Interviewer: The target is a glutaredoxin domain-containing protein from Paenibacillaceae: MEIKNVVLYGADHCAACAEAIKFFQQEGIPYQYKDVGTAKEAFAEMLRLGGIATPFIVAGTHVYHSFDRQKLKEALKPHG

The starting antibody Fv, numbered sequentially along each chain (H: heavy, L: light, with target residues unprefixed), is: VH: QVQLQESGPGLVKPSETLSLTCTVSGFSRGFILYHWVRQAPGKGLEWLGVISNGGNTYYNTPFTSRLTISVDTSKNQFSLKLSSVTAADTAVYYCARTEDNVMAHWGQGTLVTVSS VL: EIVLTQSPDFQSVTPKEKVTITCRASQSVSNSLHWYQQKPDQSPKLLIKHASTLASGIPSRFSGSGSGTDFTLTINSLEAEDAATYYCQQSYQVPYTFGQGTKLEIK

Folding the sequences together gives this model.
């Protein structure tokens, strides 16, 4: 399973967003960051996908309504 | 602990603009969603829209042309304006705040009657 | 838009009985389904969040179950103060929607 198409919807003053960014950087997972606090399009996009708080993480066809290190590690580990 | 209180005129004439304010006991830093919900007499709950503390909004489809939600963090307030009202807009209006991904905190509600 | 259909619309119940209220979603909402209690002339009060998690301060006689499209709110031993209207609400996608409500009255 490839680790592409990861999108993190986040905002300033969001400790769990910072933790998610740190996790993606430490694991070498490429991701796109979208700031829902400043970008109106990112905000609407998150809400249409079912996110109502940050961090909201989309990885392929799966969505995560919070940062859970263990769940994301399982979901995003390299194919093997 | 978190408290919300609606305020504004209880009577609005048809075709005019309904204007309400929700005062929140302190705006938190970080990303927080604030909602307007209404309930016509004897009817169910209807979600109107949402604003983030940063000012981004999303409105329920029937209201996109008439509804404006705004925020003033310096006053710990967010507001609702609904233009071109009719009797169908008579309702109790609630403000609410998201916590733990759910609308957990609600104001007491304020009745707005649209009448000549 | 996701339609939530509650059943029953109205129920007259005897204290200490077990009461179940159902909520059916027109499409999957995963576990993003919440329950509120509303007493006359009061604002809604959160009872159950995320299908099955009891909100802070809510008595343990309340419980929720289900996922996807079919959800149940249960009151295991009804108390007189539980007379109210109950609403389910989904936060899976905008626009957020509520069920039509279930009114419980005490015999």
């Amino acid at each position: 399973m490839e680790i592409k198409n990861v999108v993190l919807y986040g905002a300033d003053h969001c400790a769990a967003c910072a933790e998610a960014i740190k996790f993606f950087q430490q694991e070498g997972i490429p991701y796109q960051y979208k700031d829902v606090g400043t970008a109106k399009e990112a905000f609407a996009e998150m809400l249409r996908l079912g996110g109502i708080a940050t961090p909201f993480i989309v990885a392929g066809t799966h969505v995560y309504h919070s940062f859970d290190r263990q769940k994301l590690k399982e979901a995003l580990k390299p194919h093997g | 602990q978190v408290q919300l209180q609606e305020s504004g005129p209880g009577l609005v004439k048809p075709s005019e603009t309904l204007s309400l304010t929700c005062t929140v006991s302190g705006f938190s830093r970080g990303f927080i969603l604030y909602h307007w919900v209404r309930q016509a007499p004897g009817k169910g709950l209807e979600w109107l829209g949402v604003i983030s503390n940063g000012g981004n909004t999303y409105y329920n489809t029937p209201f996109t042309s008439r509804l404006t939600i705004s925020v003033d963090t310096s006053k710990n307030q967010f507001s609702l304006k609904l233009s071109s009202v009719t009797a169908a807009d008579t309702a109790v209006y609630y403000c609410a705040r998201t916590e733990d991904n759910v609308m957990a905190h609600w104001g007491q509600g304020t009745l707005v009657t649209v009448s000549s | 838009e996701i339609v939530l259909t509650q059943s029953p619309d109205f129920q007259s119940v005897t204290p200490k009985e077990k009461v179940t209220i159902t909520c059916r979603a027109s499409q999957s909402v995963s576990n993003s389904l919440h329950w509120y209690q509303q007493k006359p002339d009061q604002s809604p009060k959160l009872l159950i969040k995320h299908a099955s998690t009891l909100a802070s301060g809510i008595p343990s006689r309340f419980s929720g179950s289900g996922s996807g499209t079919d959800f149940t709110l249960t009151i295991n031993s009804l108390e007189a103060e539980d007379a109210a209207t109950y609403y389910c609400q989904q936060s899976y996608q905008v626009p957020y929607t509520f069920g039509q409500g279930t009114k419980l009255e005490i015999k």

All structures and outcomes here are computed predictions, not measurements.

The first trial is H:Gly54Asn, in CDR-H2, where the glycine only grazes Gly37. How does it affect the favourability of binding?

Designer: It is essentially unaffected in the prediction, so the starting design stays. The asparagine rests against Gly37, which apparently adds little.

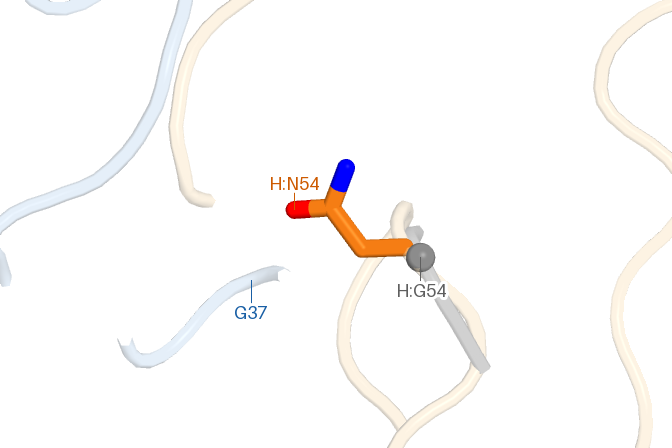
H:Gly54Asn beside Gly37, with the old side chain gray, the new one orange and target residues blue. Only one of the repeated predictions is pictured each time, with dashes for its possible hydrogen bonds; the text goes by what most predictions agree on, which may be fewer bonds.

Interviewer: In CDR-L3, L:Tyr92 makes a backbone-to-backbone hydrogen bond with Gly50. Does L:Tyr92Arg lose affinity?

Designer: No, it gains predicted affinity and becomes the best design so far. Arginine keeps that bond and adds one to the Leu49 backbone, though H:Asn56 loses contact with Lys40. A positive hydrogen-bond donor plausibly suits the backbone at this helix end.

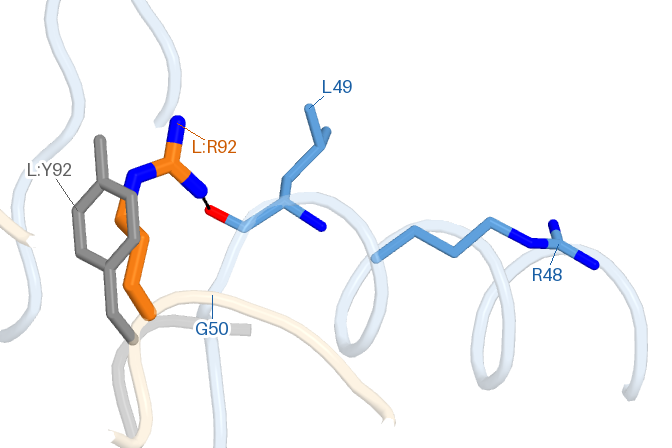
L:Tyr92Arg with Arg48, Leu49 and Gly50.

Interviewer: H:Leu33, in CDR-H1, touches Phe43 and Ile52. H:Asn56, in CDR-H2, touches Phe43 and bonds to the Val36 backbone. Is H:Leu33Phe with H:Asn56Phe a gain or a loss?

Designer: A large predicted loss. H:Phe33 adds Met46, Leu47 and Ala53, while H:Phe56 spreads over Gly37 through Lys40 but gives up the Val36 bond. That bond may matter more than the added packing, though the pair leaves the cause open.

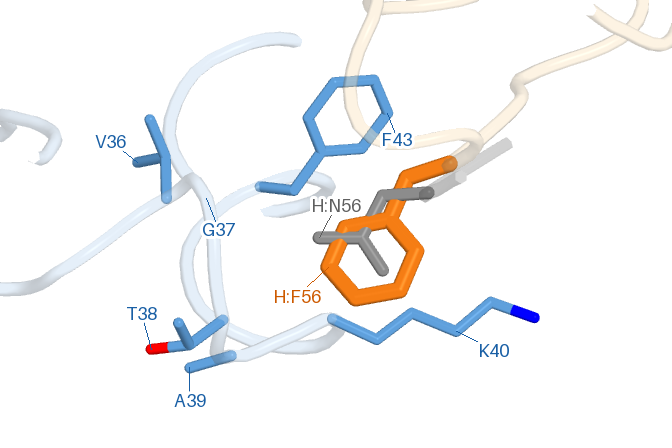
H:Asn56Phe with Val36 through Lys40 and Phe43.

Interviewer: H:Tyr58, in CDR-H2, lies against Ala44 and Leu47, and L:Ser91, in CDR-L3, brushes Gly50. How do H:Tyr58Val and L:Ser91Asn together affect binding?

Designer: Computed binding is about the same, so neither is kept. Valine holds both contacts and adds Phe43, while L:Asn91 meets Ile52 as L:Tyr96 leaves it. These shifts may offset each other.

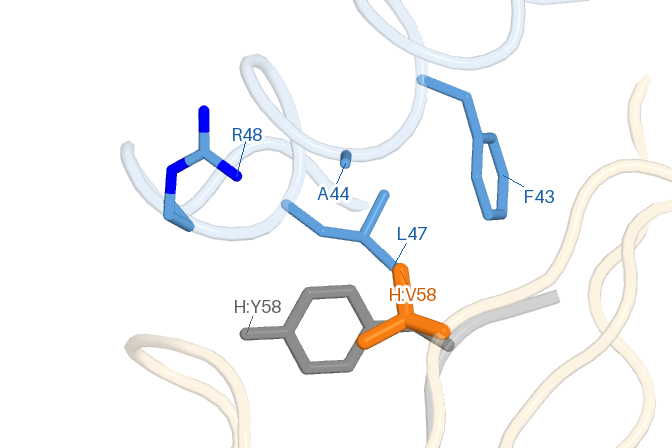
H:Tyr58Val with Phe43, Ala44, Leu47 and Arg48.

Interviewer: H:Leu33 touches Phe43 and Ile52, and H:Ser52, in CDR-H2, also meets Phe43. Does H:Leu33Gln with H:Ser52Asn lose affinity?

Designer: Yes, predicted affinity falls sharply. No reliable bound arrangement emerges, so the new contacts are unknown. Polar amides may suit this hydrophobic patch poorly, but either replacement could be responsible.

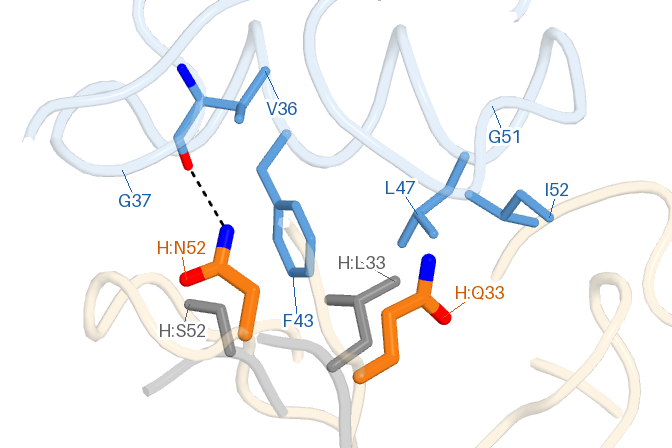
H:Leu33Gln and H:Ser52Asn with Phe43, Leu47 and Ile52.

Interviewer: Now H:Leu33Phe is paired with L:Ser91Asn, replacing the leucine on Phe43 and Ile52 and the serine near Gly50. Gain or loss?

Designer: A large predicted gain, and both join L:Arg92 in the best design so far. H:Phe33 contacts Phe43, Met46, Ile52, Ala53 and Thr54, and L:Asn91 bonds to the Gly50 backbone. H:His35 also gains Ile52 and H:Val50 gains Leu47, while H:Phe31 leaves Phe43 and Met46.

The ring probably fills the space between the target's helix and loop while the amide secures the loop. Neither is tested alone, so the credit belongs to the pair. The result does suggest that H:Asn56Phe burdens the earlier double phenylalanine variant.

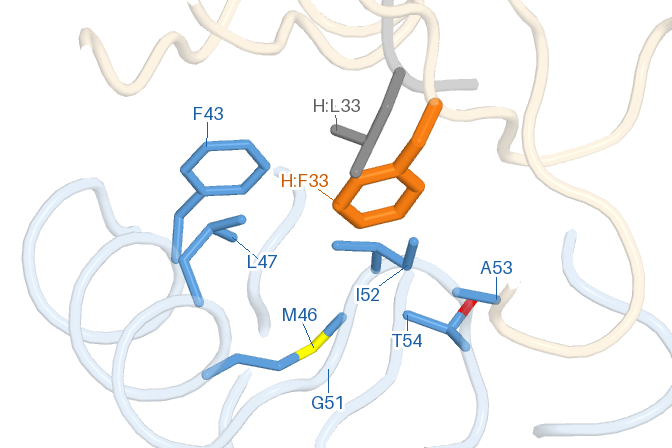
H:Leu33Phe with Phe43, Met46, Ile52, Ala53 and Thr54.

Interviewer: H:Phe31, in CDR-H1, now covers Ala11, Val36, Gly37 and Thr54. What does H:Phe31Asp do to the favourability of binding?

Designer: It goes down steeply in the prediction. Aspartate retains only Ala11. A short, charged side chain probably cannot span these loops, and it is costly to strip of water against a largely nonpolar surface.

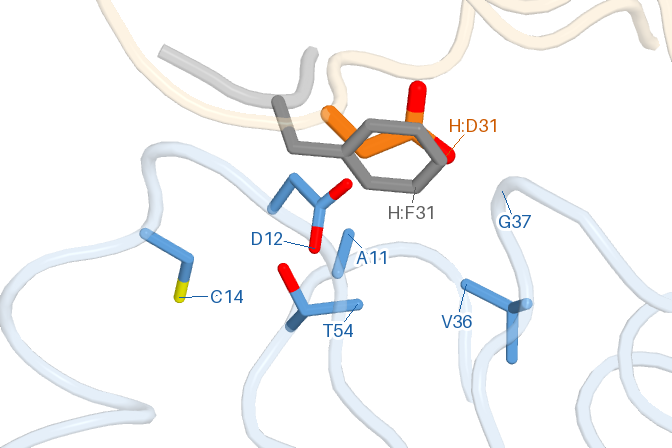
H:Phe31Asp with Ala11, Val36, Gly37 and Thr54.

Interviewer: In the same CDR, H:Gly30 scarcely reaches His13, and H:Phe33 sits between the Phe43 helix and the Ile52 loop. Does H:Gly30Glu with H:Phe33Trp lose affinity?

Designer: Yes, a great deal by prediction, and the complex has no dependable geometry. Tryptophan may be too bulky for that space, although the new charge could also contribute.

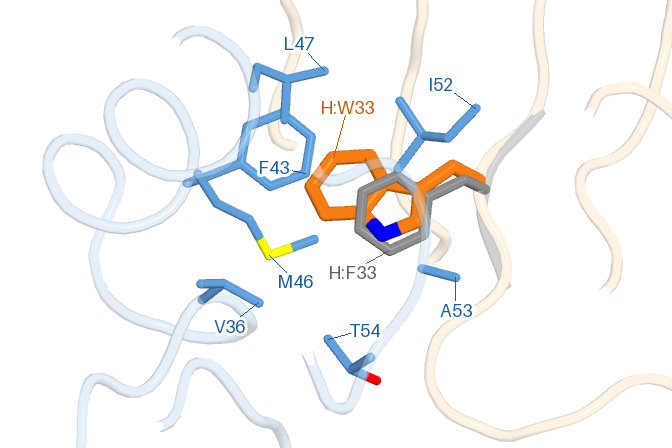
H:Phe33Trp, laid onto the earlier design's pose, with Phe43, Met46, Ile52 and Thr54.

Interviewer: H:Asn101, in CDR-H3, bonds to the backbones of Gly50, Ile52 and Ala53 and touches His65. Is H:Asn101Leu a gain or a loss?

Designer: A large computed loss. Leucine touches Ile52 and His65, but the hydrogen bonds vanish, and H:Phe33, H:His35 and H:Val50 lose some packing. Leucine is close to asparagine in size, so the missing amide is the likely cause.

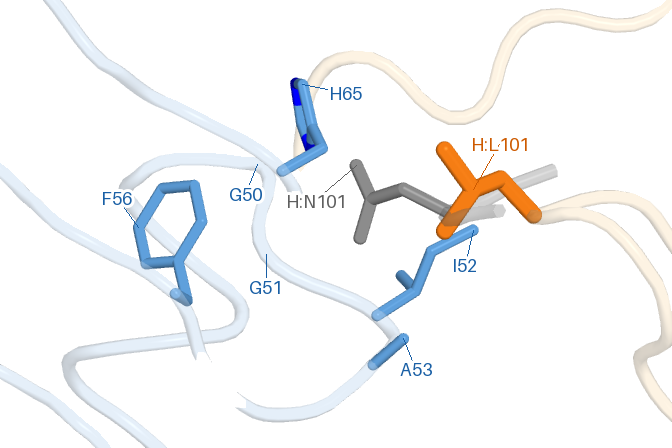
H:Asn101Leu with Gly50, Ile52, Ala53 and His65.

Interviewer: H:Thr98, in CDR-H3, leans on Ile52 and bonds to its backbone, while L:Asn91 bonds to the Gly50 backbone. How does binding respond to H:Thr98Met with L:Asn91Ser?

Designer: It is predicted to become far less favourable, with no trustworthy placement on the target. Both replacements alter hydrogen-bond partners of the same loop, which may explain the drop, but their effects cannot be separated.

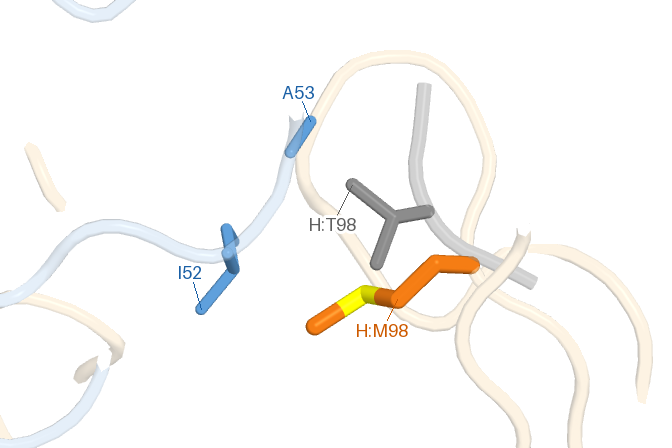
H:Thr98Met with Ile52 and Ala53.

Interviewer: H:Phe33Pro replaces the ring that contacts Phe43, Met46 and Ile52 through Thr54. Is affinity lost?

Designer: Yes, modelled affinity drops heavily. Proline only skims Ile52, and the bonds from H:Thr98 to Ile52 and H:Asn101 to Gly50 disappear. H:Phe31 regains Phe43 and Met46 without making up the loss. Proline probably leaves a gap and may also distort CDR-H1.

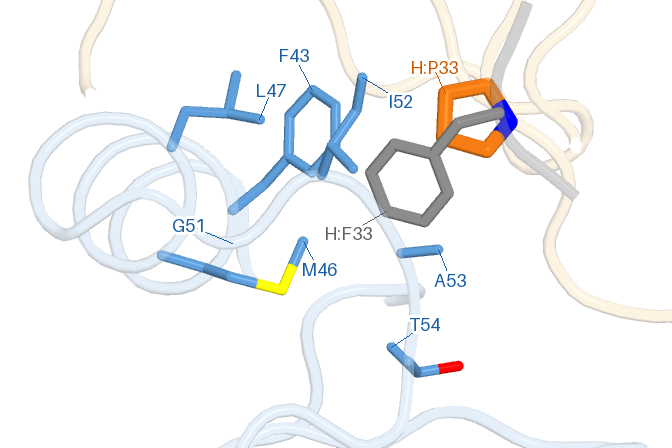
H:Phe33Pro with Phe43, Met46, Ile52, Ala53 and Thr54.

Interviewer: H:Phe33Trp replaces that same ring, alongside H:Met103Gly in CDR-H3, where methionine has marginal contact with Ile52. Gain or loss?

Designer: A large predicted loss, with the docking too uncertain to describe. Crowding by tryptophan is again plausible, though glycine might also loosen CDR-H3.

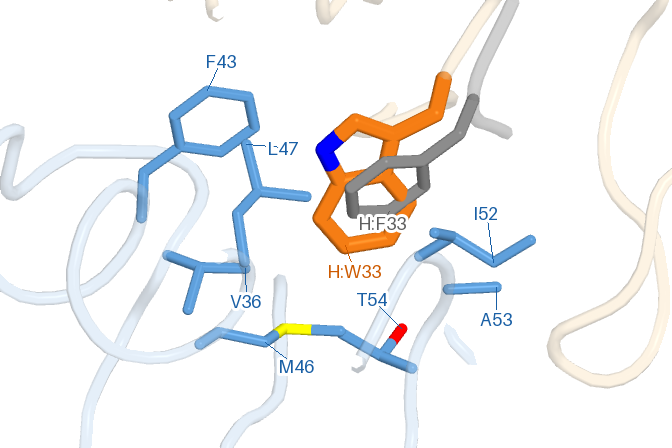
H:Phe33Trp with Val36, Phe43, Met46 and Ile52.

Interviewer: L:Val94, in CDR-L3, rests on Leu47 and Arg48. How does L:Val94Gln affect the favourability of binding?

Designer: It goes down in the prediction. Glutamine keeps Arg48 and bonds to its backbone, but both it and L:Tyr96 lose their packing against Leu47. The new bond apparently does not repay the lost hydrophobic contact.

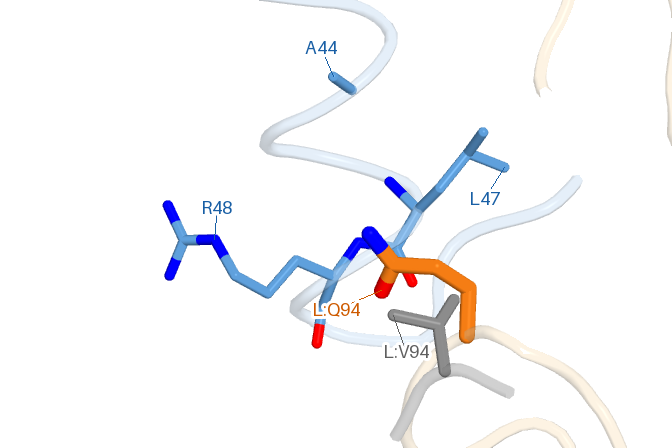
L:Val94Gln with Ala44, Leu47 and Arg48.

Interviewer: H:Phe33 bridges helix and loop, while H:Asn56 bonds to the Val36 backbone and touches Lys40 and Phe43. Does H:Phe33Trp with H:Asn56Glu lose affinity?

Designer: Yes, expected affinity is far lower, and no credible bound structure shows whether glutamate reaches Lys40. Every H:Trp33 variant fares this way, suggesting a size limit, though each carries a second replacement.

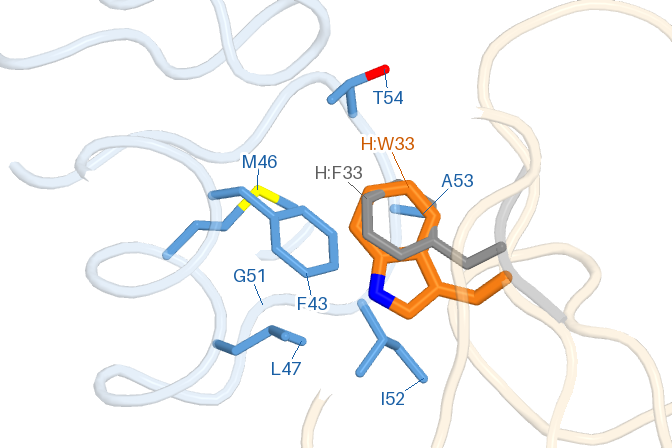
H:Phe33Trp with Phe43, Met46, Leu47 and Ile52.

Interviewer: H:Asn101Met replaces the amide that bonds to Gly50, Ile52 and Ala53. Do you expect a gain or a loss?

Designer: A large loss, according to the prediction. Like leucine, methionine touches Ile52 and His65 without those backbone bonds. Even a flexible hydrophobic chain seems no substitute for a polar partner here.

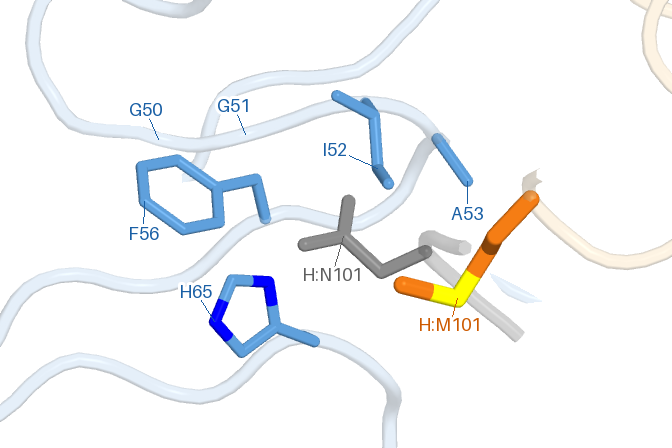
H:Asn101Met with Gly50, Ile52, Ala53 and His65.

Interviewer: In the best design so far, H:Tyr58 lies along Ala44, Leu47 and Arg48. How does H:Tyr58Met affect binding?

Designer: Computed binding weakens. Methionine keeps Ala44 and Leu47, but both it and L:Val94 lose Arg48. Tyrosine's reach may help here. The earlier, neutral valine pairing fits that idea, since its parent design already lacks the tyrosine's contact with Arg48.

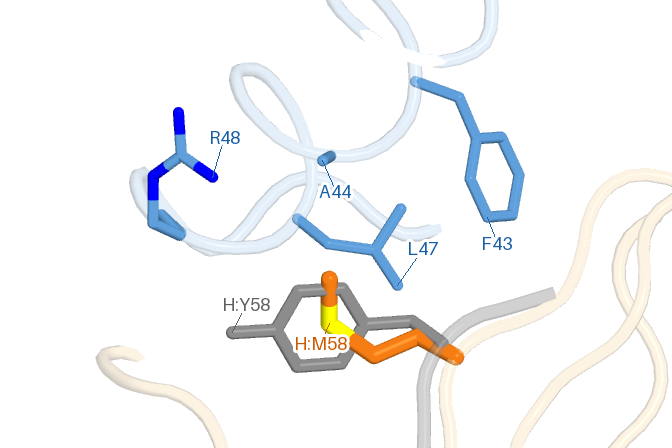
H:Tyr58Met with Phe43, Ala44, Leu47 and Arg48.

Interviewer: H:Arg29, in CDR-H1, has no consistent target contact, and L:His50, in CDR-L2, touches His65. Is H:Arg29Leu with L:His50Leu a gain or a loss?

Designer: A large predicted loss. Neither leucine engages the target steadily, L:Tyr96 loses its bond and packing with Leu47, and H:Phe33 loses Thr54. The missing His65 contact may matter, but so may an indirect shift from either replacement.

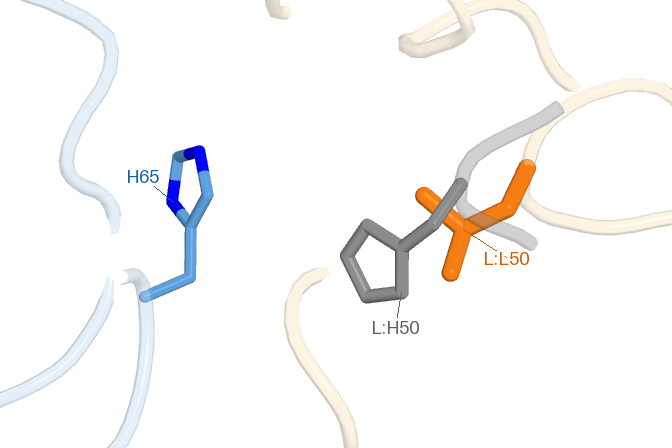
L:His50Leu with His65.

Interviewer: H:Phe31 covers Ala11, Val36, Gly37 and Thr54, and H:Asn56 bonds to Val36 beside Lys40 and Phe43. How do H:Phe31Thr and H:Asn56Trp together affect binding?

Designer: It becomes far less favourable in the prediction, and the bound orientation is unresolved. Losing the ring, the amide or both could explain that, in keeping with the other losses involving these positions.

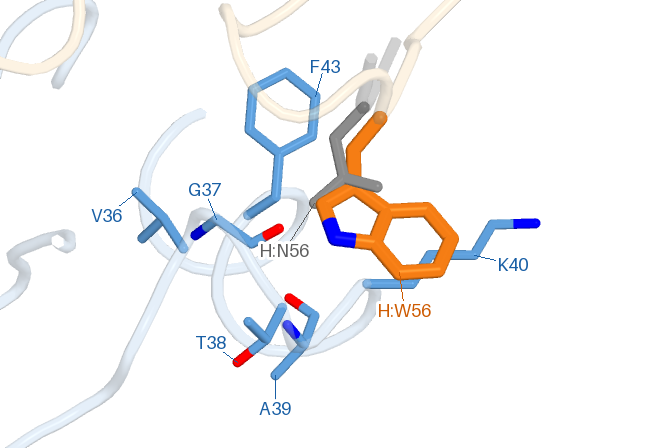
H:Asn56Trp with Val36 through Lys40 and Phe43.

Interviewer: Which design is best overall?

Designer: The one carrying H:Leu33Phe, L:Ser91Asn and L:Tyr92Arg. It has a confidently modelled interface and is predicted to bind far better than the start: VH: QVQLQESGPGLVKPSETLSLTCTVSGFSRGFIFYHWVRQAPGKGLEWLGVISNGGNTYYNTPFTSRLTISVDTSKNQFSLKLSSVTAADTAVYYCARTEDNVMAHWGQGTLVTVSS VL: EIVLTQSPDFQSVTPKEKVTITCRASQSVSNSLHWYQQKPDQSPKLLIKHASTLASGIPSRFSGSGSGTDFTLTINSLEAEDAATYYCQQNRQVPYTFGQGTKLEIK

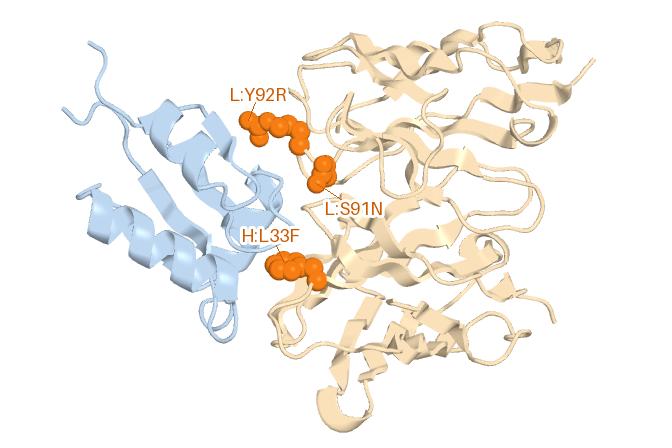
The final complex, with the target pale blue, the binder pale orange and side chains that differ from the start as orange spheres.

Interviewer: What does this target want from a binder?

Designer: The predictions favour fitted hydrophobic packing combined with hydrogen bonds to the target's backbone. For packing, they favour H:Phe33 between the Phe43 helix and the Ile52 loop, H:Phe31 over Ala11 and Val36, and H:Tyr58 and L:Val94 along Leu47 and Arg48.

For the backbone from Leu49 to Ala53, they favour polar partners: L:Arg92, L:Asn91, H:Thr98 and especially H:Asn101. H:Asn56 at Val36 and L:His50 at His65 also look worth keeping, although the evidence for them, as for L:Asn91 and H:Thr98, comes from paired replacements.

The predictions argue against hydrophobic substitutes for H:Asn101, aspartate for H:Phe31, glutamine for L:Val94, methionine for H:Tyr58, and proline or probably tryptophan for H:Phe33. Extra contact seems a poor trade when it costs a hydrogen bond to the target's backbone.